# A nanobody against a DUF3806 domain-containing protein

The starting design is a 120-residue nanobody that rests its CDR3 loop and one face of its framework against a DUF3806 domain-containing protein from Pseudomonadota. All structures and binding outcomes here are computed predictions, and none comes from an assay.

Target sequence, possibly a single domain of the protein: MQDLERLQTIIDSTQIPVTSTQELQSLGIVFGKVFVNETPDYDWWVIEDEYGKDACVRYKETTLLIFPQTMLSKRIEDGEHVDVPDFFQVLKQDLERVKNENYANA

Starting nanobody: QVQLVESGGGMVQPGGSLRLSCAASGFTFSNYYMSWVRRAPGKGPEWVSTISDDGSDTDYADSVKGRFTISRDNAKNTLYLQMNSLKPEDTALYYCAKLVGKDPYLGAYWGQGTQVTVSS

Predicted structure:
């Protein structure tokens, strides 16, 4: 939780257009680390195809993938205000809802 | 479980056309927003297009507007992408995605992908 507040402070301090997508994606990786640490069924994964490898977060052994490096960077690059703690909670709620719908119905 | 199977990719010359299909199963297809996402050489995932659950609302990345058309047939549980005026820059592995919510940059279930190659 303190990591999310620190991330928010960094994002707010760089409200001037960011010149490096790599720096924005690094903030997304920090967000992903907090998420994996707090949600036990989600772990880091590597998606690989003939065009390369990308880090992502995966729910168990399913095809549910999250790309935290692009999740924040795309919003910031589009000029959206990002409320990091709120965004984190909305993501958790949405993922839990979808998980329950897909696995609770036997 | 959620299953998404893309098809319709192939090799095509610049200016050509392809139609991608995505067969969906394991969920109520008509309840969810769907997207196409692509991964190109040396690039991470790039959002291409999103269509609402009933098909009434569509959106496109600037790089494909006017050339690509997303559609769905909820009776057949199938998502489509009509790609016209293809360019070498469109060369990528195209993935069908079942969105968690409405935002293509939030989590999604992904398919296996279908290859599109545009070269002379």
């Amino acid at each position: 939780m303190q990591d999310l507040e620190r991330l928010q402070t960094i994002i707010d301090s760089t409200q001037i257009p960011v010149t490096s997508t790599q720096e924005l994606q690094s903030l997304g990786i920090v967000f992903g680390k907090v998420f994996v640490n707090e949600t036990p069924d989600y772990d880091w994964w590597v998606i690989e195809d003939e065009y390369g490898k990308d880090a992502c977060v995966r729910y168990k052994e399913t095809t549910l993938l999250i790309f935290p490096q692009t999740m924040l960077s795309k919003r910031i690059e589009d000029g959206e205000h990002v409320d990091v703690p709120d965004f984190f909670q909305v993501l958790k709620q949405d993922l839990e809802r979808v998980k329950n719908e897909n696995y609770a119905n036997a | 479980q959620v299953q998404l199977v893309e098809s319709g990719g192939g090799m095509v010359q610049p200016g050509g056309s392809l139609r991608l299909s995505c067969a969906a199963s394991g969920f109520t297809f008509s309840n969810y927003y769907m997207s196409w996402v692509r991964r190109a050489p040396g690039k991470g995932p790039e959002w291409v297009s999103t269509i609402s659950d009933d098909g009434s609302d569509t959106d496109y990345a600037d790089s494909v507007k006017g050339r690509f058309t997303i559609s769905r047939d909820n009776a057949k549980n199938t998502l489509y992408l009509q790609m016209n005026s293809l360019k070498p820059e469109d060369t990528a592995l195209y993935y069908c995605a079942k969105l968690v919510g409405k935002d293509p940059y939030l989590g999604a279930y992904w398919g296996q992908g279908t290859q599109v190659t545009v070269s002379s």

Residues are numbered sequentially along each chain, not by an antibody scheme. The binder's Ala108 and Trp110 form backbone hydrogen bonds with target Leu65 and Thr63, along a strand and the loop before it. In CDR3, Val100, Tyr105 and Leu106 lie against helical parts of the target, and Asp103 forms a salt bridge with target Arg75. From the framework, Arg39 pairs with target Asp49 and Asp54.

Each candidate carries mutations in the binder and is compared with the reference, the best design so far.

## 1. D103E and L106F

If the starting design acquires D103E and L106F, which way is binding predicted to move?

Downward, most likely. In the reference, binder Asp103 pairs with target Arg75, and binder Leu106 touches target Met71 and Phe87. Both replacements are larger, so crowding is possible, but the candidate cannot be placed reliably and neither mutation can be blamed alone.

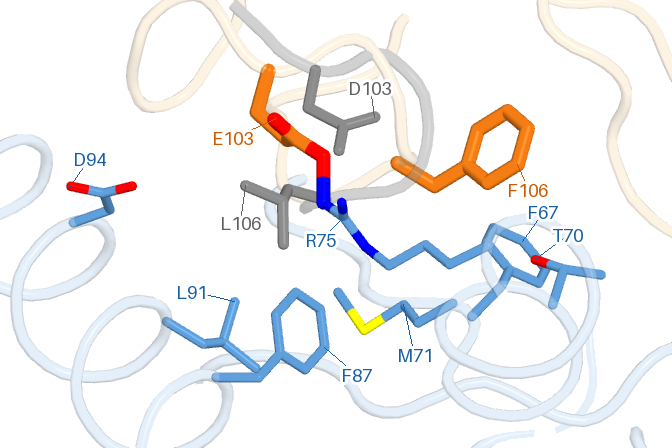
D103E and L106F near target Met71, Arg75 and Phe87, with old side chains in gray, new ones in orange and target residues in blue. Each close-up shows one of several predicted models, with close polar atoms joined by dashes; the text counts only contacts that most of the models share.

## 2. A108I

In short, what is the expected effect of A108I?

It is expected to diminish binding. Binder Ala108 bonds through its backbone to target Leu65. A branched isoleucine may be too bulky where the chains run so close, although there is no dependable model of the complex to confirm this.

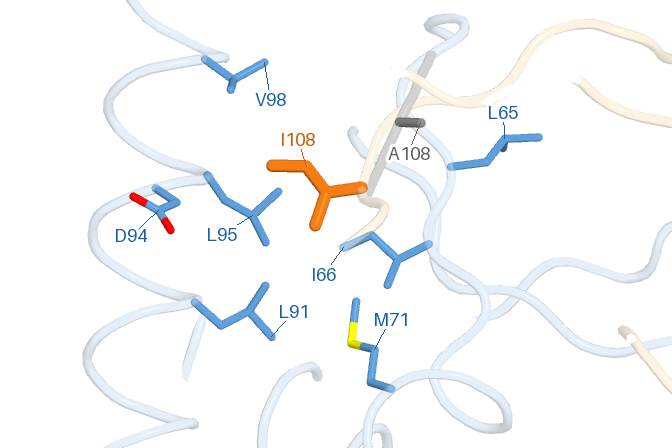
A108I beside target Leu65, Ile66 and Leu95.

## 3. A108L

How does the A108L candidate fare against the reference?

It is predicted to fare worse. Leucine branches farther from the backbone than isoleucine, yet the binder's placement is again uncertain. Size, more than branching, may be the difficulty next to target Leu65.

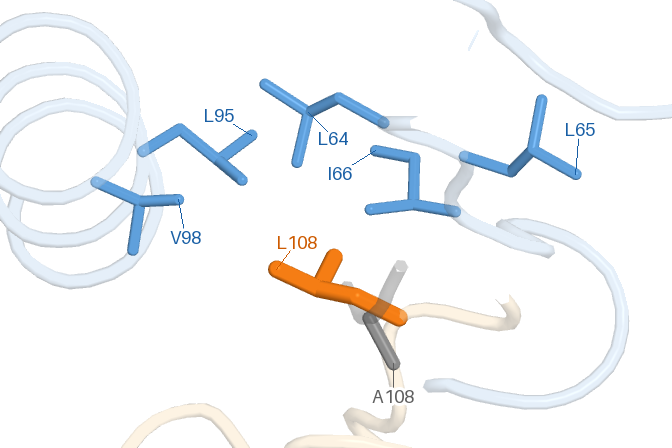
A108L beside target Leu64, Leu65 and Ile66.

## 4. Y105F

Is the Y105F candidate predicted to be the better binder?

Yes, and it becomes the reference. Binder Tyr105 leans on target Lys74, whereas phenylalanine settles against target Phe67, Thr70 and Met71 and gains a backbone hydrogen bond with that Phe67. Removing the hydroxyl probably lets the ring enter a largely nonpolar patch without burying a polar group.

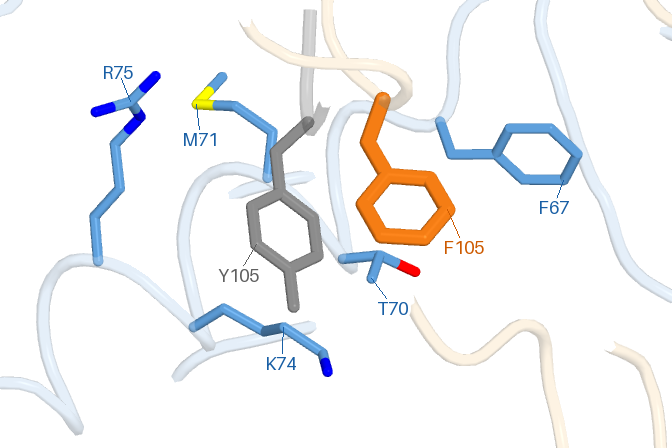
Y105F among target Phe67, Thr70, Met71 and Lys74.

## 5. G107P

Does G107P improve predicted binding, or is it a liability?

It is a severe liability. Binder Gly107 only grazes the target strand from Leu64 to Ile66. Proline adds contacts with target Ile66, Leu91 and Leu95, but binder Phe105 loses its hydrogen bond and packing with target Phe67, and binder Pro45 leaves target Asp54. The rigid ring may force CDR3 out of shape.

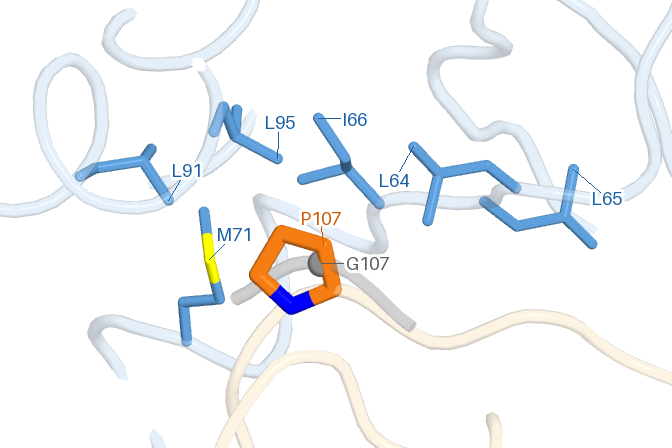
G107P facing target Ile66, Leu91 and Leu95.

## 6. Y109N

Suppose the reference acquires Y109N: where does predicted binding go?

Probably nowhere, so the reference stands. Binder Tyr109 touches target Leu64 and Val98 and hydrogen-bonds to target Asn102. Asparagine keeps the Leu64 contact and bonds to target Thr63 and Tyr103 instead, while binder Val2 meets target Asn102. The gains and losses appear to balance.

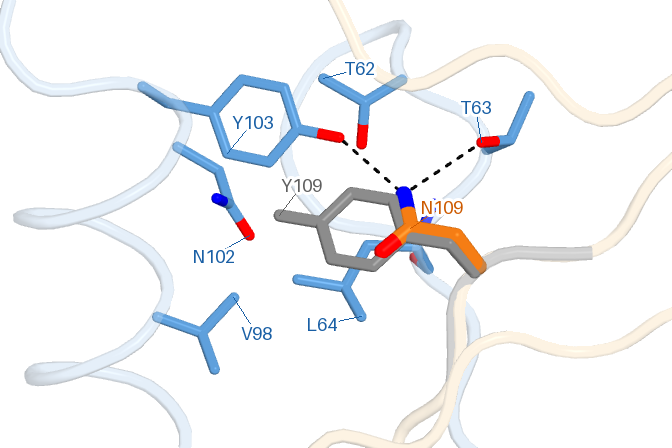
Y109N near target Thr63, Leu64, Asn102 and Tyr103.

## 7. F105L

What effect should we expect from F105L?

Binding is expected to diminish sharply. Leucine preserves the backbone bond and packing with target Phe67 but no longer reaches target Thr70 or Met71. Binder Leu106 also loses target Leu91, and a new salt bridge from binder Asp103 to target Lys74 does not compensate. This patch seems to need the breadth of a ring as well as nonpolar character.

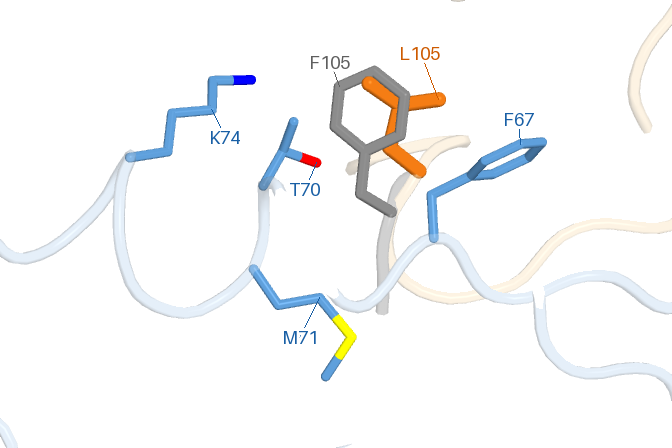
F105L beside target Phe67, Thr70 and Met71.

## 8. F105H

How does F105H compare with the reference?

It fares far worse in the prediction. Histidine gives up the contacts with target Phe67, Thr70 and Met71, backbone bond included, and rests on target Lys74 as tyrosine does. Binder Leu106 also loses target Met71. A ring with polar atoms apparently suits this patch poorly.

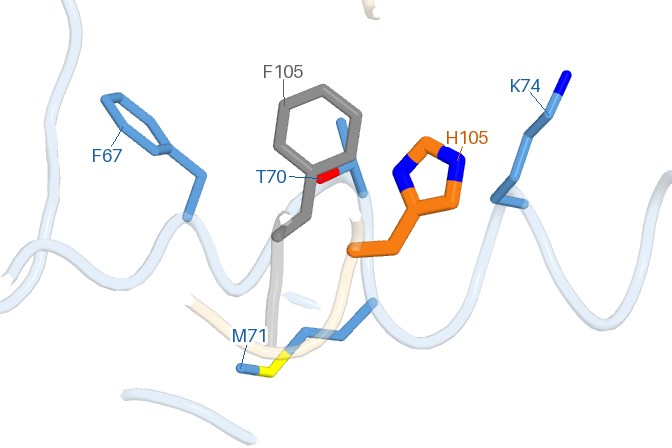
F105H near target Phe67, Met71 and Lys74.

## 9. G107P and Y109N

Is a candidate with both G107P and Y109N predicted to bind better?

No, it is predicted to be far worse. No trustworthy arrangement emerges, so the fate of the contacts along the target strand is unknown. Given the single mutations, proline is the likelier cause, and asparagine does not rescue it.

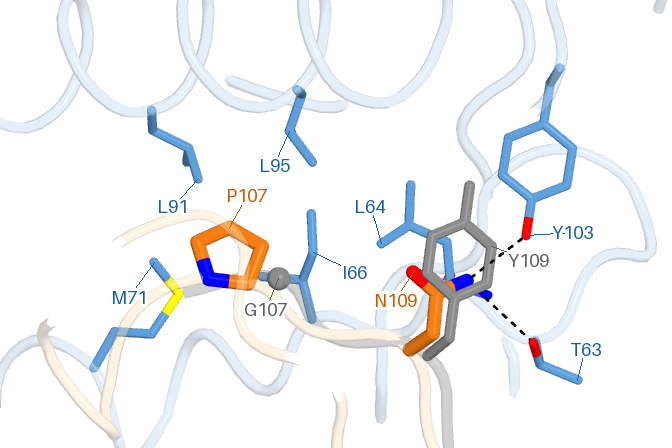
G107P and Y109N with target Thr63, Ile66, Leu95 and Tyr103.

## 10. L106R

Is L106R an improvement or a liability?

It is a predicted liability. Binder Leu106 lies against target Met71, Phe87 and Leu91. Arginine drops the Leu91 contact and forms a salt bridge with target Asp94, but it also brings positive charge close to target Arg75. Binder Asp103 loses its bridge to that arginine, and binder Arg39 parts from target Ile47. Repulsion and the lost pairing plausibly outweigh the gain.

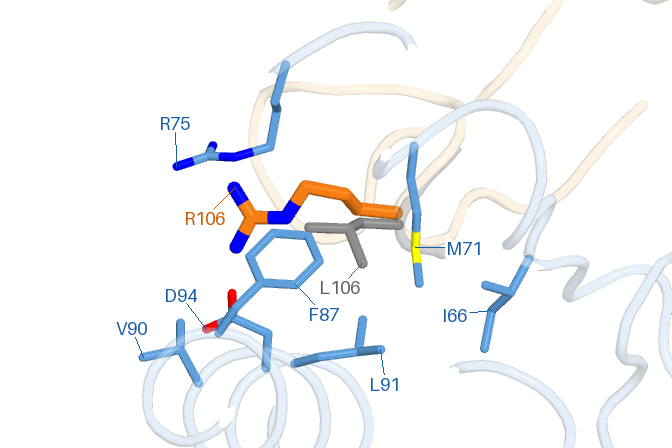
L106R among target Met71, Arg75, Phe87 and Asp94.

## 11. L106G and Y109N

If the reference takes on L106G and Y109N, in which direction does predicted binding move?

Upward, most likely, and both mutations are carried forward. Glycine gives up leucine's packing and only brushes target Ile66, Met71 and Leu91, while binder Asn109 bonds to target Thr63 and Tyr103. Elsewhere in the binder, Arg39 gains packing with target Asp49 and Tyr51, and Val2 with target Asn102. Binder Arg39 and Trp110 lose target Ile47, and binder Pro45 loses target Phe67.

Since Y109N alone is neutral, the gain seems to need L106G, either by itself or in partnership. Glycine's flexibility may let the loop and framework seat more comfortably.

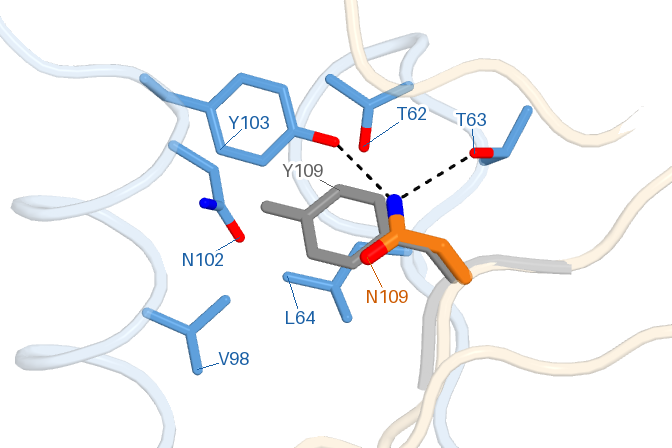
The Y109N mutation of this pair, near target Thr63, Leu64 and Tyr103.

## 12. A108G

Briefly, what is A108G expected to do?

It is expected to weaken binding greatly. The backbone bond with target Leu65 survives, but binder Arg39 loses packing against target Asp49, Tyr51 and Gly52, while binder Tyr95 and Trp110 pick up target Ile47. Three consecutive glycines may leave CDR3 too loose. With isoleucine and leucine also unfavorable, alanine seems to offer restraint without bulk.

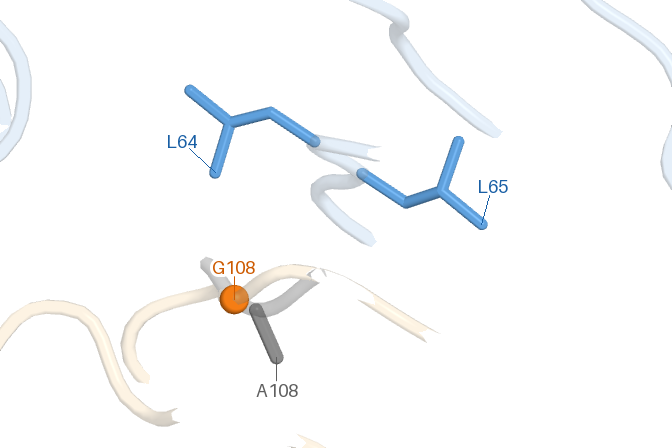
A108G alongside target Leu64 and Leu65.

## 13. N109D

How does the N109D candidate measure up to the reference?

It is predicted to fare about equally, so asparagine stays. Aspartate retains the hydrogen bonds to target Thr63 and Tyr103 and adds one to the backbone of target Leu64, while binder Leu93 gains target Glu50. The cost of partly burying a charge may cancel these additions.

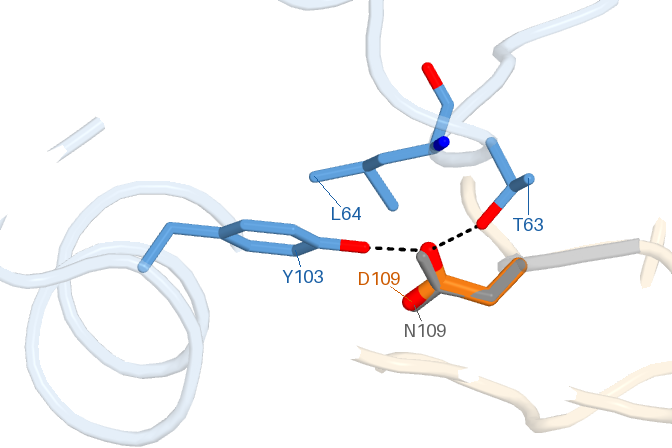
N109D with target Thr63, Leu64 and Tyr103.

## 14. G107A

Does the prediction make G107A the better binder?

No, it makes it much worse. Where glycine scarcely meets the target, the added methyl group presses on target Ile66 and Leu95. As with proline, binder Phe105 loses its bond and packing with target Phe67, and here binder Arg39 also loses target Tyr51. Even a small side chain seems to displace the neighboring backbone.

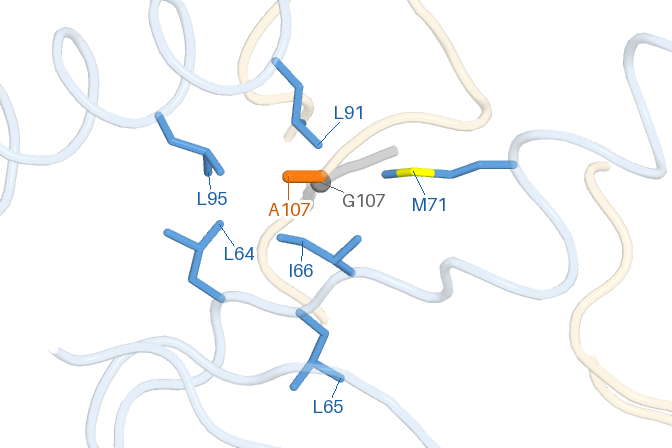
G107A facing target Ile66 and Leu95.

## 15. G107S and A108G

Do G107S and A108G together help binding or hinder it?

They are predicted to hinder it badly. The reference runs both residues along the target strand around Leu65, but the candidate's position is too uncertain to read contacts from. A108G is already harmful alone, so serine's share cannot be separated.

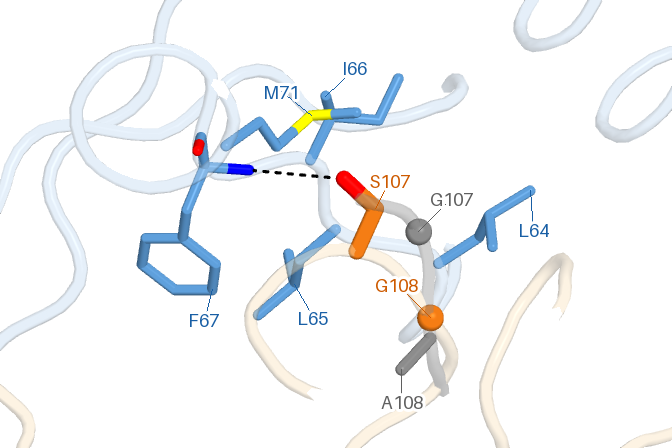
G107S and A108G along target Leu64, Leu65, Ile66 and Phe67.

## 16. D103W

Were the reference to acquire D103W, which way would predicted binding shift?

Downward, most likely. Binder Asp103 forms a salt bridge with target Arg75, whereas tryptophan makes only glancing contact with that arginine and target Met71. The large ring appears to offer little in exchange for the lost charge pair.

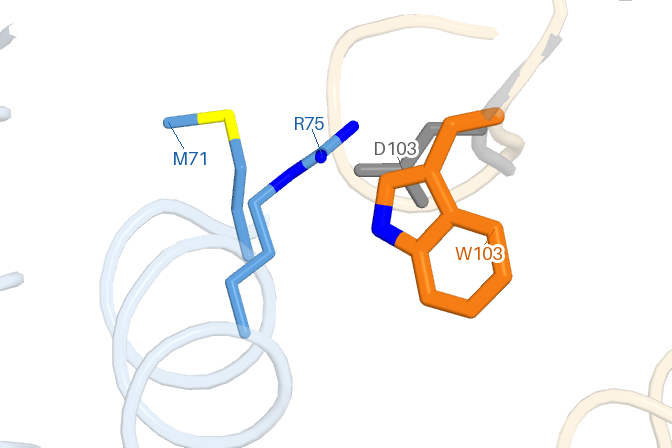
D103W near target Met71 and Arg75.

## 17. F105Y and N109Y

What is the expected result of combining F105Y and N109Y?

Binding is expected to fall steeply. Binder Tyr105 keeps target Lys74 but loses target Phe67, Thr70 and Met71. Binder Tyr109 lies on target Leu64 and Val98, without asparagine's hydrogen bonds. The binder's Val2 and Arg39 also lose packing, although its Pro45 regains target Phe67. The earlier single mutations point toward position 105, but this pair does not isolate it.

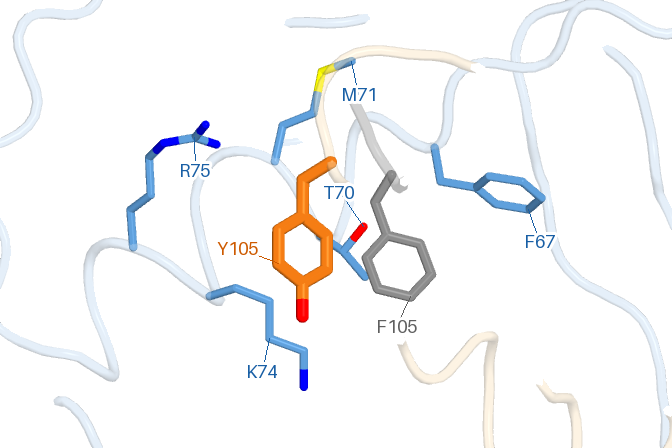
The F105Y mutation of this pair, near target Phe67, Thr70, Met71 and Lys74.

## The best design and what the target wants

Candidate 11 is the best overall. It carries Y105F, L106G and Y109N and is predicted to bind far better than the starting design, with a confidently modelled interface.

Its sequence: QVQLVESGGGMVQPGGSLRLSCAASGFTFSNYYMSWVRRAPGKGPEWVSTISDDGSDTDYADSVKGRFTISRDNAKNTLYLQMNSLKPEDTALYYCAKLVGKDPFGGANWGQGTQVTVSS

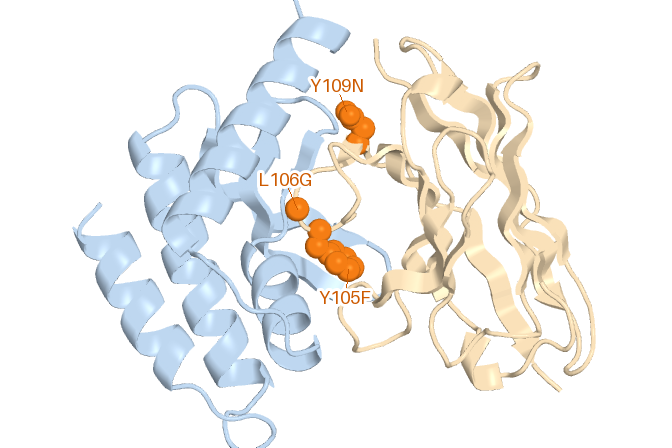
The whole final complex, with the target in pale blue, the binder in pale orange and the side chains that differ from the start as orange spheres.

The predictions favor a binder whose backbone pairs closely with the target's, through Phe105, Ala108 and Trp110 to target Phe67, Leu65 and Thr63 respectively. Binder position 105 does best with a nonpolar aromatic ring, 107 with glycine and 108 with alanine. Aspartate is favored at 103, opposite target Arg75. Glycine at 106 is favored in the company of Asn109, while position 109 itself is tolerant: asparagine matches tyrosine in one comparison and aspartate in another.

The binder's Arg39, Tyr95 and Gln115 hold the target region from Asp49 to Asp54, and its Tyr32, Lys98 and Val100 meet the target helix from Asp94 to Asn102. These positions are not varied, so their preferences remain untested.

The predictions argue against polar rings or leucine at binder position 105, arginine at 106, side chains at 107, and either more bulk or more flexibility at 108. They favor preserving the loop's fit against the target strand over adding contacts that disturb it.